Q: What chemical problem does a small helical binder face on this HicB-family antitoxin from Selenomonas, given these two sequences?

Target: MAHLPDHYTYPAILQKIGDHYGVYFPDLPGCIATGAAADEAFAAAKEGLALHLWGMEQDGDTIPKPSAVDTLQMKQGDVLCLLDANMFSMRAEMNHRPVKKTLTIPWYLNELAEKHRLNFSQILQSALRDRLSV

Starting binder: QKKPSKESKKYIKNALRGFKTFRKYANKYVGGNDDEEAIKLFLEKLVRIYGVSPVDTAILERLIKRFLRKKR

In silico complex, binder last:
Amino acid sequence: MAHLPDHYTYPAILQKIGDHYGVYFPDLPGCIATGAAADEAFAAAKEGLALHLWGMEQDGDTIPKPSAVDTLQMKQGDVLCLLDANMFSMRAEMNHRPVKKTLTIPWYLNELAEKHRLNFSQILQSALRDRLSV
Amino acid sequence: QKKPSKESKKYIKNALRGFKTFRKYANKYVGGNDDEEAIKLFLEKLVRIYGVSPVDTAILERLIKRFLRKKR
């Protein structure tokens, strides 16, 4: 767990597909991005790379080594770019993202809480932090 | 006809993970929250780029739809 890299770098290939652009990673099948313009497609690819790798880390998957750029087979018109993923930032973002919880409480507590305009989320978070000593 | 190989199963799992990001950006430029269109576009690209078999494509489509049903 403590030995995962903070950064990954992978070759990405940009292709024009009809009226839009696609970007894919030869080493990461299924990690595909798209955009109306090339810069949008690359921005999407950079975000997709970090998220894809984060998901692989969470599942305990083996992270493949990036291919050397001179071994890649490319079609005419393809554009090669090396893209990096900042996993320190991605892991930090994912650890703090809100999640939705659906709960039920007794009617009388709900009525009183709404009458006093209480913030259910803040109260729940405070109670959880206290119980978990965080 | 054939059951997916160990490599195809790994590919399908990774592709399902990638669909999340693809859907976000595809919906921005195809004009909405049409998940069915995003699925169609994603699978078309997988076939074109990676040569994914019809069997693997059908399995992946079913898994993506199941994933989207749980996200409701």

A: The site is mixed. The target's strands offer an oily, partly aromatic surface around Ile17, Tyr24 and Ile32. Beside it, a helix presents Glu40, Glu47 and Asp59 near Leu51, His52 and Met56, and loops add Pro29, Gly30 and Asp61. A binder must cover the oily part while answering the acids with positive charge. The starting binder uses two helices: Arg17, Phe22 and Tyr25 on helix 1, and Phe42, Lys45, Ile49 and Tyr50 on helix 2. All structures and effects discussed here come from a structural model; they are likely, but no experiment has checked them.

Q: I'm curious whether Phe22Leu/Phe42Ser, with one mutation on each binder helix, leaves the target bound more firmly than the starting design does.

A: No, less firmly, by the model's prediction, so the starting design remains the working design. There, Phe22 packs against the target's Ile32 and Thr34, and Phe42 also lies on Ile32. The model settles on no reliable pose for the variant, so its new contacts can't be read. One plausible reason is that serine is small and polar, a poor replacement for an aromatic ring against isoleucine.

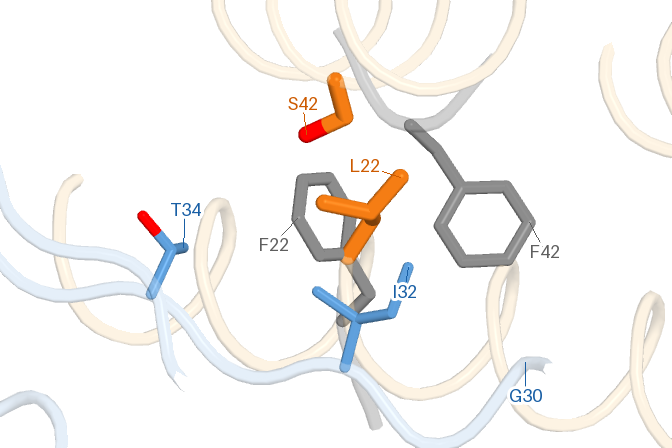
Phe22Leu and Phe42Ser near the target's Gly30, Ile32 and Thr34, with the old side chains gray, the new ones orange and the target's residues blue; the variant is laid onto the earlier pose. Here and below, any dashes link polar atoms that lie close in one sampled model; the discussion ignores those that don't recur across predictions.

Q: Does Gly18Leu/Phe22Gly/Lys24Arg/Tyr25His, all on helix 1, disrupt the binder's association with the target?

A: Yes, association is predicted to be disrupted, and the working design stays unchanged. In it, Gly18 only grazes the target's Gly30 and His52, Phe22 covers Ile32 and Thr34, Lys24 forms a salt bridge with Glu47, and Tyr25 packs on Ala44 and Glu47 while hydrogen-bonding to Glu47. The variant's pose is too uncertain to show what replaces these. Glycine has no side chain to cover Ile32, which may contribute, but the four mutations can't be separated.

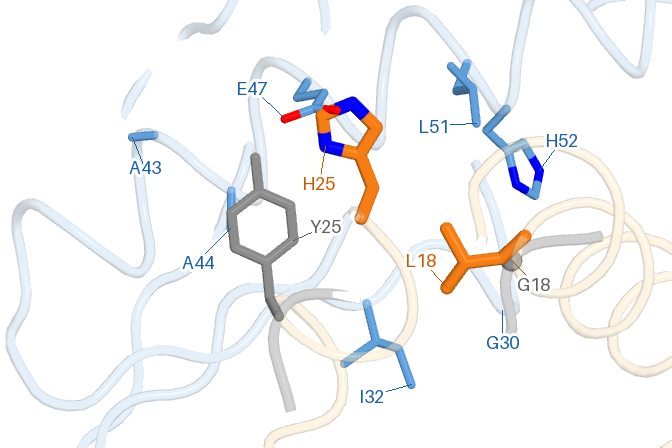
Tyr25His and Gly18Leu near the target's Ile32, Ala44, Glu47, Leu51 and His52, with the variant laid onto the earlier pose.

Q: Does the Lys45Leu variant, changed on helix 2, retain, exceed or fall short of the working design's binding?

A: It is predicted to exceed it, and Leu45 is carried forward. Lys45 packs only on the target's Ile32, while Leu45 reaches both Ile17 and Ile32. Elsewhere, Thr21 moves from Gly48 to Leu51 and His52, Tyr25 trades Ala44 for Gly48, and Lys24 loses its salt bridge with Glu47. As this is a single mutation, the gain belongs to it. The likely reason is that an oily side chain suits two isoleucines better than a charged one.

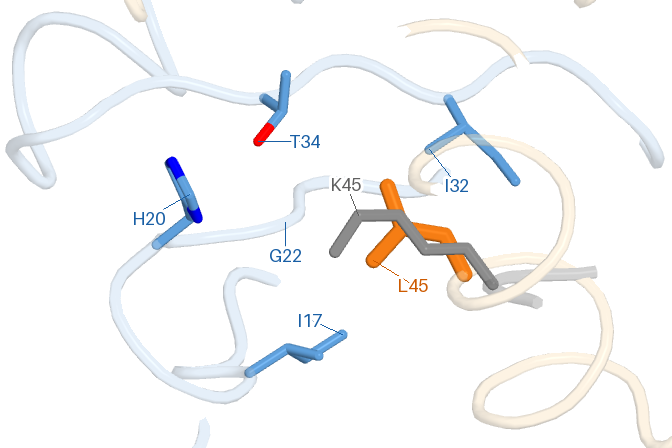
Lys45Leu near the target's Ile17, Gly22 and Ile32.

Q: With Leu45 in place, is the target held more firmly by Arg17Tyr/Phe22Leu/Tyr25Phe on helix 1 plus Leu46Val on helix 2?

A: No, far less firmly, according to the prediction, and the variant is dropped. In the working design, Arg17 lies on the target's His52, Gly55 and Met56 and forms salt bridges with Asp59 and Asp61. Phe22 covers Ile32, Ala33 and Thr34, Tyr25 packs on Glu47 and Gly48, and Leu46 touches Ile32. No dependable pose emerges for the variant. Tyrosine can't supply arginine's positive charge to the two aspartates, which may be part of the large loss.

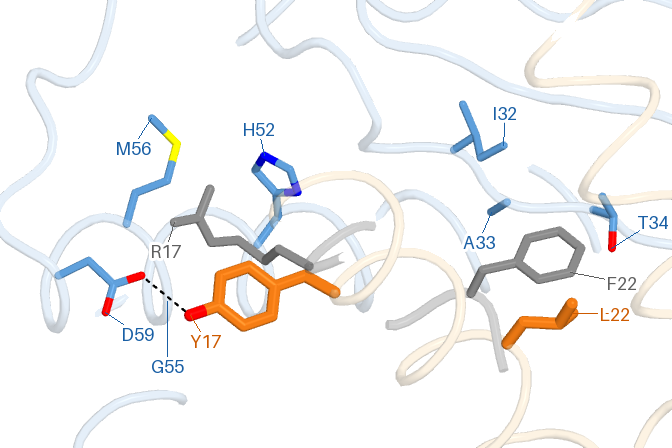
Arg17Tyr and Phe22Leu near the target's Ile32, His52, Met56 and Asp59.

Q: Does Gly18Ala/Ile49Val, a small change on each helix, disrupt association?

A: Yes, the model expects weaker association, so Gly18 and Ile49 stay. Ala18 still only grazes the target, near Gly30, Cys31, Ile32 and His52, and Val49 keeps Ile49's packing on Tyr24. Around them, Lys13 gains a salt bridge with Asp59 and Lys24 one with Glu47, but Arg17 loses Asp61, and Thr21 leaves Leu51 and His52 for Gly48. Valine is smaller than isoleucine and may cover Tyr24 less fully, though the two mutations aren't separated.

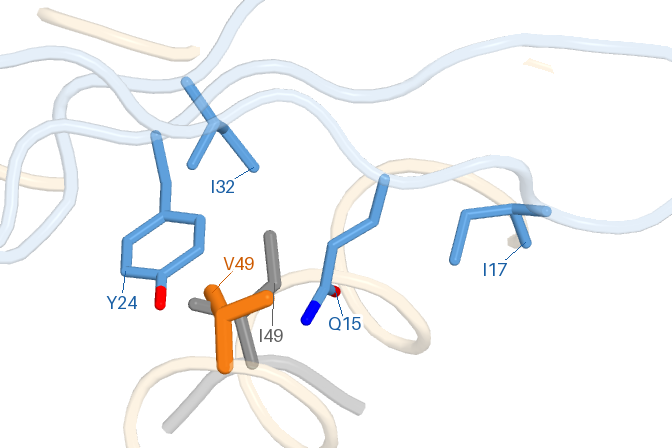
Ile49Val near the target's Ile17, Tyr24 and Ile32.

Q: How does Arg17Leu/Tyr29Ile/Leu46Ala/Tyr50Arg, spread over both helices and the loop after helix 1, compare with the working design: retained, exceeded or short?

A: Binding is predicted to be about retained, and with no gain the variant isn't carried forward. The whole pose shifts. Leu17 gives up Arg17's salt bridges with Asp59 and Asp61 and packs on the target's Leu51 and Trp54. Tyr29 had packed on Glu40, Ala43 and Ala44 and hydrogen-bonded to Glu47; Ile29 sits on His20, Thr34, Gly35 and Ala36. Ala46 hardly meets Ile32, and Arg50 loses Tyr50's contacts with Tyr24, Pro29 and Ile32. The new contacts may offset the losses, but the shift blurs each mutation's part.

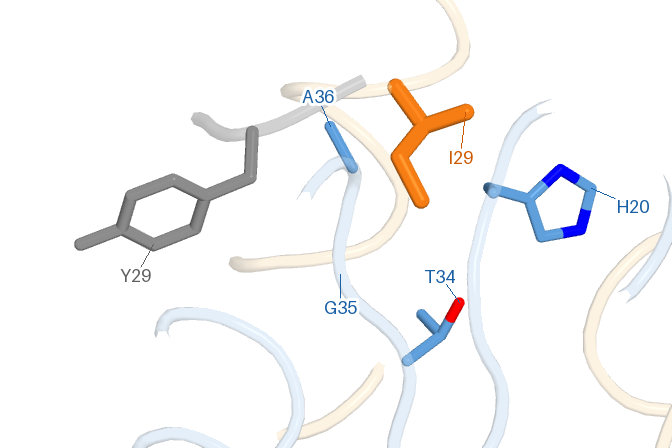
Tyr29Ile near the target's His20, Thr34, Gly35 and Ala36, with the old binder laid onto the new pose.

Q: Is the target bound more firmly with Asp34Thr in the loop between the helices and Ile49Phe on helix 2?

A: Yes, more firmly, the model predicts, and both mutations join the working design. Residue 34 has no lasting contact with the target before or after. Ile49 packs only on Tyr24, whereas Phe49 spans Gln15, Ile17, Gly22, Tyr24 and Ile32. Arg48 gains a hydrogen bond to Gln15, and Tyr50 gains one to the backbone of Phe25. Phenylalanine's larger aromatic face probably suits this oily strand surface, though Thr34 came with it and might contribute.

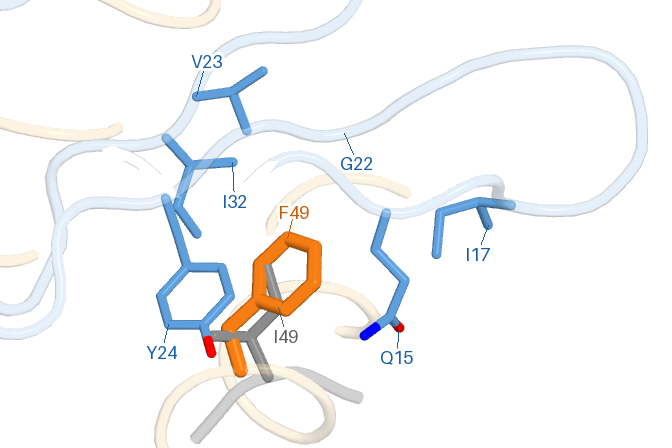
Ile49Phe near the target's Gln15, Ile17, Tyr24 and Ile32.

Q: Does adding bulk through Thr21Met on helix 1 and Leu45Phe on helix 2 disrupt association?

A: Yes, it is predicted to, so Thr21 and Leu45 are kept. Met21 packs on the target's Glu47, Gly48 and Leu51 but gives up His52. Phe45 keeps Ile17 and Ile32 and adds Gly22. Lys24 regains its salt bridge with Glu47 while Lys28 loses its own, and Tyr25 gains a hydrogen bond to Glu47. The contacts look at least as numerous as before, so they don't explain the loss.

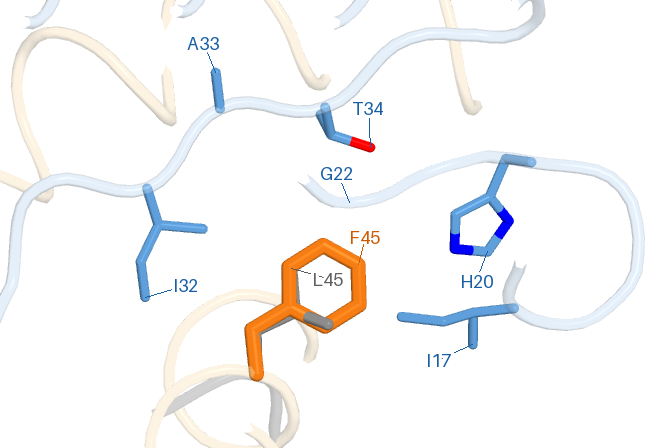
Leu45Phe near the target's Ile17, Gly22 and Ile32.

Q: Arg17Ile/Thr21Trp/Tyr29Trp/Arg48Asn changes helix 1, the loop and helix 2 together. Does it match the working design?

A: It falls far short in the prediction and is set aside. Ile17 keeps only Gly55 of Arg17's partners, losing the salt bridges with Asp59 and Asp61. Trp21 keeps Leu51 but not His52, and Trp29 packs on Gly35 in place of Glu40, Ala43 and Ala44. Asn48 still hydrogen-bonds to Gln15 but leaves Ile17. The lost charge pairing at position 17 is a reasonable suspect, not a proven one.

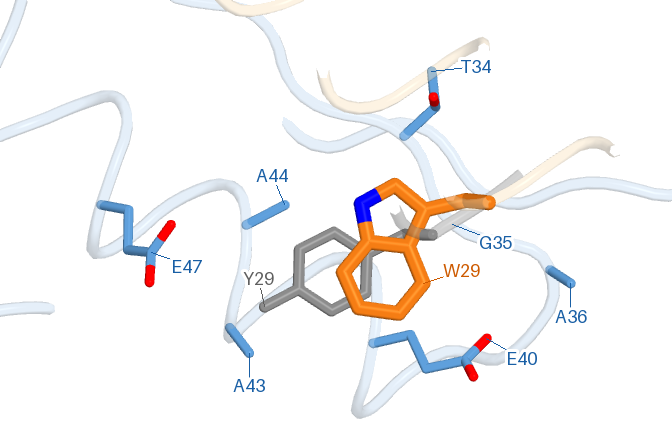
Tyr29Trp near the target's Gly35, Ala36, Glu40, Ala44 and Glu47.

Q: Would Arg17Gln/Lys28Glu/Phe42Trp/Phe49Gln, which alters charge and aromatic residues, bind more firmly?

A: No, much less firmly, on the model's reckoning, and the working design stands. There, Arg17 pairs with the target's Asp59 and Asp61, Lys28 with Glu47, Phe42 packs on Ile32, and Phe49 covers the strand surface from Gln15 to Ile32. The variant gives no trustworthy pose to compare. Two of its mutations remove or reverse positive charge facing acidic residues, which probably hurts, but the four can't be ranked.

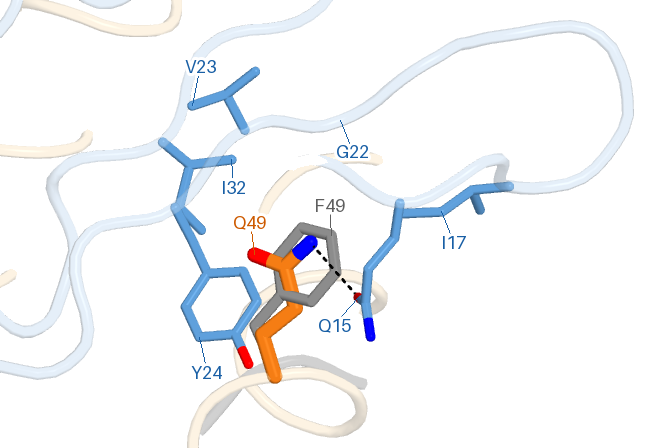
Phe49Gln near the target's Gln15, Ile17, Tyr24 and Ile32.

Q: Does Arg17Pro/Phe22Tyr on helix 1, with Lys28Leu in the loop and Leu41Phe on helix 2, disrupt association?

A: Yes, severely, by prediction, and none of the four is kept. Pro17 loses every contact Arg17 made, including both salt bridges. Tyr22 holds Thr34 but not Ile32, Leu28 no longer meets Glu47, and Phe41 loses even Leu41's faint touch on His20 and Thr34. Thr21 also slips from Leu51 and His52 to Gly48. Proline fits poorly within a helix, so it may disturb helix 1 as well as removing a charge.

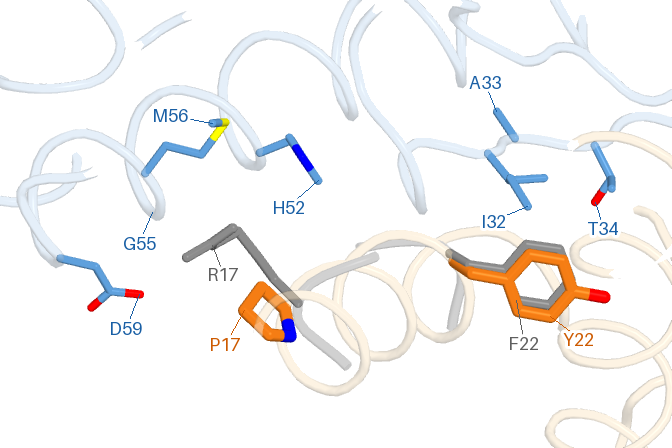
Arg17Pro and Phe22Tyr near the target's Ile32, Thr34, His52, Met56 and Asp59.

Q: Asn14Ser is on helix 1 and Lys40Glu on helix 2. Does that variant hold the working design's level?

A: It is predicted to retain it, neither better nor worse, so Asn14 and Lys40 remain. Asn14 only skims the target's Pro29, Gly30, His52 and Asp61. Ser14 makes hydrogen bonds to the backbone of Pro29 and to His52. Residue 40 has no steady contact in either case. Phe42 gains Gly30, while Tyr29 loses its hydrogen bond to Glu47, and such exchanges may simply balance.

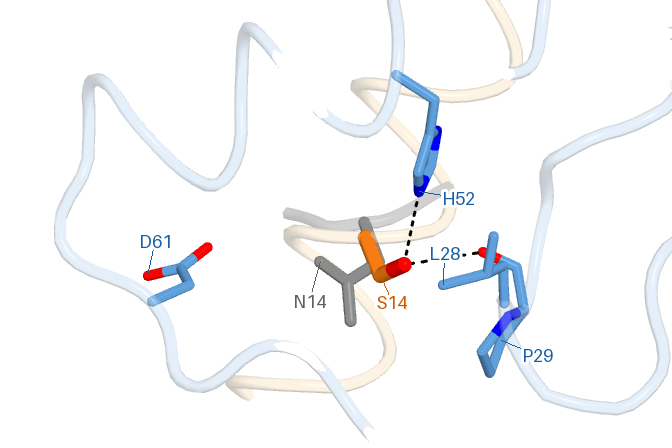
Asn14Ser near the target's Leu28, Pro29, His52 and Asp61.

Q: And is the target gripped more firmly by Tyr11Phe/Arg17Gln/Lys28Ala/Leu46Arg?

A: No, the model predicts a far weaker grip, and the variant goes no further. Phe11 loses Tyr11's packing on Pro29. Gln17 keeps His52 and hydrogen-bonds to the backbone of Leu51, but loses Gly55, Met56 and the salt bridges with Asp59 and Asp61. Ala28 gives up Glu47, and Arg46 still packs on Ile32. Lys13 also loses its salt bridge with Asp61. Glutamine is polar but uncharged, so it probably can't replace arginine beside two aspartates.

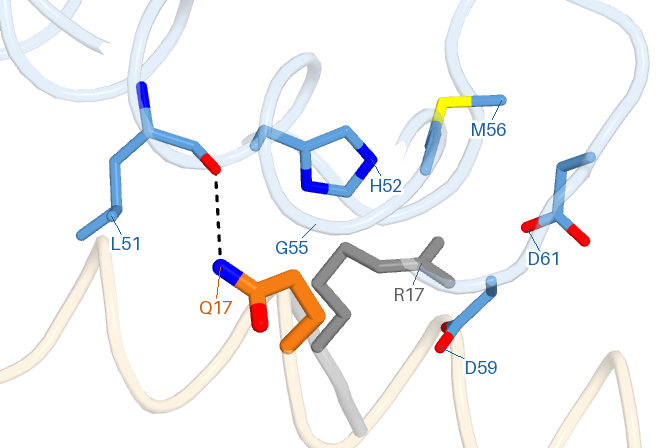
Arg17Gln near the target's Leu51, His52, Met56, Asp59 and Asp61.

Q: What of Lys10Glu/Asn14Ser/Thr21Ile on helix 1 with Glu61Lys on helix 3: is association disrupted?

A: No, it is predicted to be promoted, and all four mutations are carried forward. Residues 10 and 61 stay clear of the target. Ser14 packs on Pro29 and hydrogen-bonds to its backbone and to His52. Ile21 keeps Thr21's partners, Leu51 and His52. Tyr25 moves from Gly48 to Leu51, Phe42 gains Gly30 and Tyr50 gains Pro26, while Lys28 loses its salt bridge with Glu47. Isoleucine's oilier side chain may suit Leu51 better than threonine's, but nothing here isolates it.

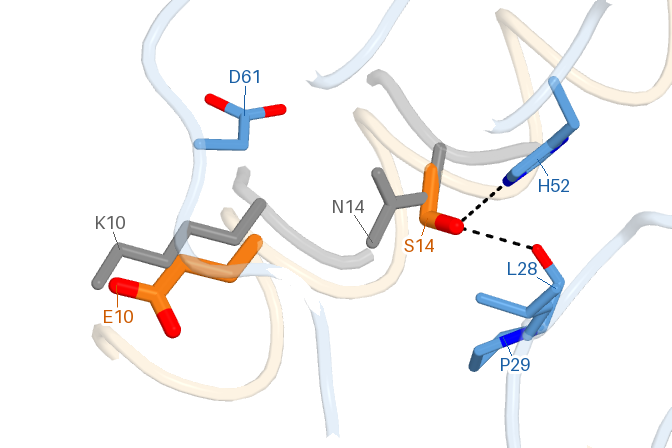
Asn14Ser and Lys10Glu near the target's Leu28, Pro29, His52 and Asp61.

Q: Starting from that design, does Tyr11Trp/Leu46Ile/Arg48Gln/Phe49Leu exceed it, equal it or fall short?

A: It falls far short, the model predicts, so the working design is unchanged. Yet the listed partners survive: Trp11 packs on Pro29, Ile46 lightly touches Gly30 and Ile32, Gln48 keeps Gln15 and Ile17, and Leu49 keeps all five of Phe49's partners. Phe22 does lose Thr34. These contacts don't account for so large a drop. Leucine's lack of an aromatic ring at position 49 is one possible factor among four.

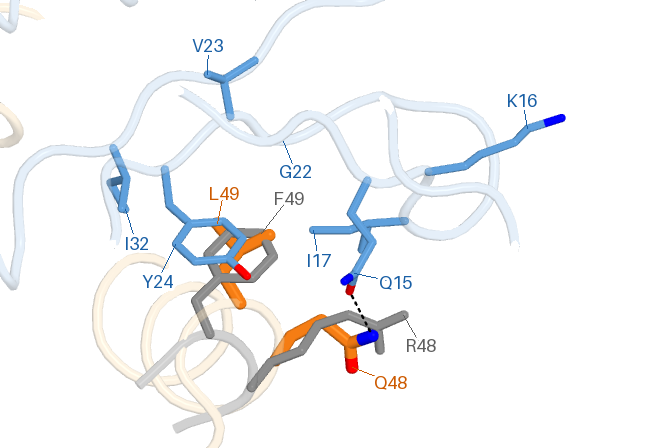
Phe49Leu and Arg48Gln near the target's Gln15, Ile17, Gly22, Tyr24 and Ile32.

Q: Does Tyr25His at the end of helix 1, with Asn27Lys in the following loop, give a firmer hold?

A: No, a less firm one, according to the prediction, and Tyr25 and Asn27 stay. Tyr25 packs on the target's Leu51, while His25 turns to Glu47. Asn27 hydrogen-bonds to Thr34, and Lys27 finds no steady partner. The lost hydrogen bond probably costs something, though the histidine may matter as much.

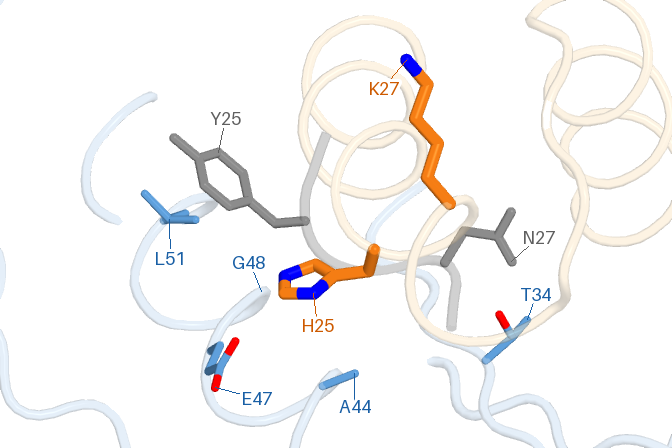
Tyr25His and Asn27Lys near the target's Thr34, Ala44, Glu47 and Leu51.

Q: Does Phe42Tyr, which adds one hydroxyl on helix 2, disrupt association?

A: No, association is predicted to be essentially unaffected, and Phe42 is retained. Tyr42 still packs on the target's Gly30 and Ile32 and adds a hydrogen bond to the backbone of Gly30. Meanwhile, Tyr50 loses Pro26. The ring that covers Ile32 is kept, which may be why so little changes.

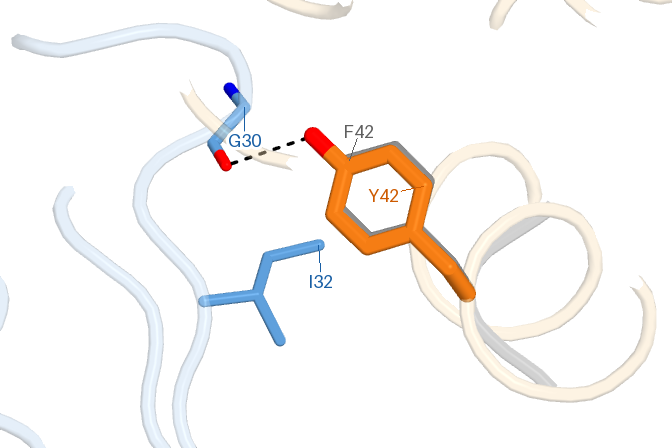
Phe42Tyr near the target's Gly30 and Ile32.

Q: Ile21Leu swaps one oily side chain on helix 1 for another of the same size. Does it retain the working design's binding?

A: It is predicted to fall far short, so Ile21 stays. Leu21 packs on the same Leu51 and His52, and Tyr29 and Leu46 even pick up contacts, with Gly35 and Glu40 and with Ile32 respectively. The contacts therefore don't explain the drop. The two side chains differ only in shape, so a poorer fit is possible. Being a single mutation, it does show that the model is sensitive to this position.

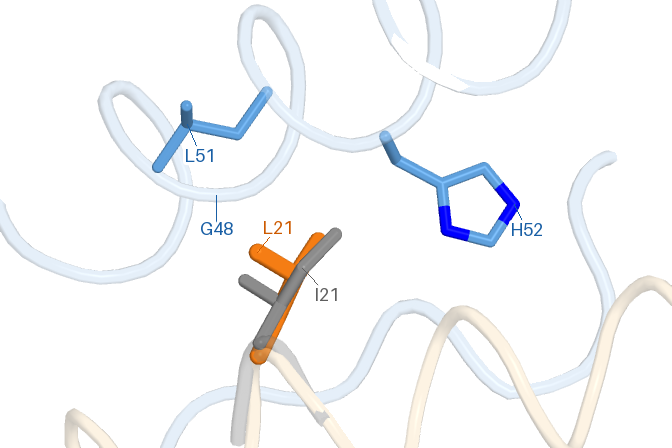
Ile21Leu near the target's Gly48, Leu51 and His52.

Q: Finally, does Phe67Tyr on helix 3 bind the target more firmly?

A: No, just as firmly, by the model's estimate, and Phe67 is left in place. Neither side chain has a steady contact with the target, which fits the lack of effect.

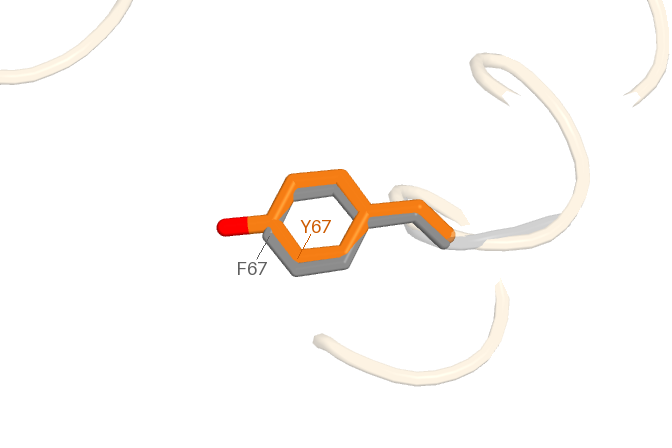
Phe67Tyr on helix 3, with no target residue close enough to be drawn.

Q: Which design is best overall, then?

A: It is the working design that carries Lys10Glu, Asn14Ser, Thr21Ile, Asp34Thr, Lys45Leu, Ile49Phe and Glu61Lys, predicted to bind far better than the start.

Final binder: QKKPSKESKEYIKSALRGFKIFRKYANKYVGGNTDEEAIKLFLELLVRFYGVSPVDTAILKRLIKRFLRKKR

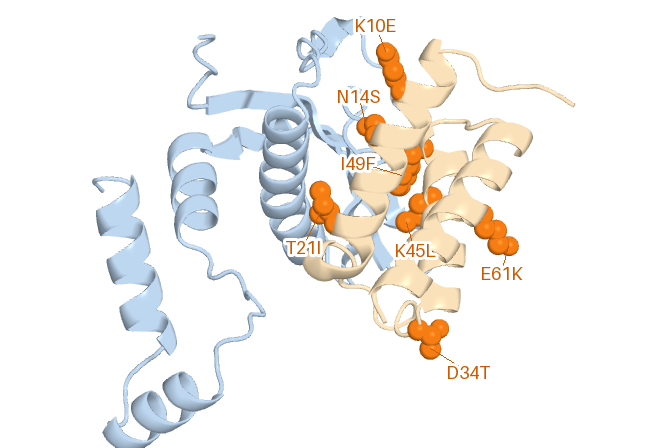
The whole final complex, with the target pale blue, the binder pale orange and the side chains that differ from the start as orange spheres.

Q: What does this target want from a binder?

A: The predictions favor an oily, aromatic helix 2 against the strands. Leu45 is the clearest gain, since it was tested alone. Phe49 is favored over isoleucine, and valine, leucine and glutamine there appear only in losing variants, always in company. Position 42 wants an aromatic ring that covers Ile32: phenylalanine and tyrosine do equally well, while serine and tryptophan sit in losing sets.

On helix 1, the predictions favor Arg17, which faces Asp59 and Asp61. Its replacements mostly accompany large losses, although leucine held level when the pose shifted. Position 21 favors isoleucine, and leucine alone is much worse. Phe22 and Tyr25 look worth keeping, as every variant that replaces either does worse, though never through that mutation alone. Ser14 is at least tolerated and adds polar contacts with Pro29 and His52.

What to avoid is less certain, because the evidence comes from combined mutations: losing positive charge near the aspartates, placing negative charge opposite Glu47, and putting proline within helix 1. Contacts alone are an incomplete guide, since some variants keep nearly all of them and still fall far short. Positions away from the target, such as 67, seem to offer little to gain.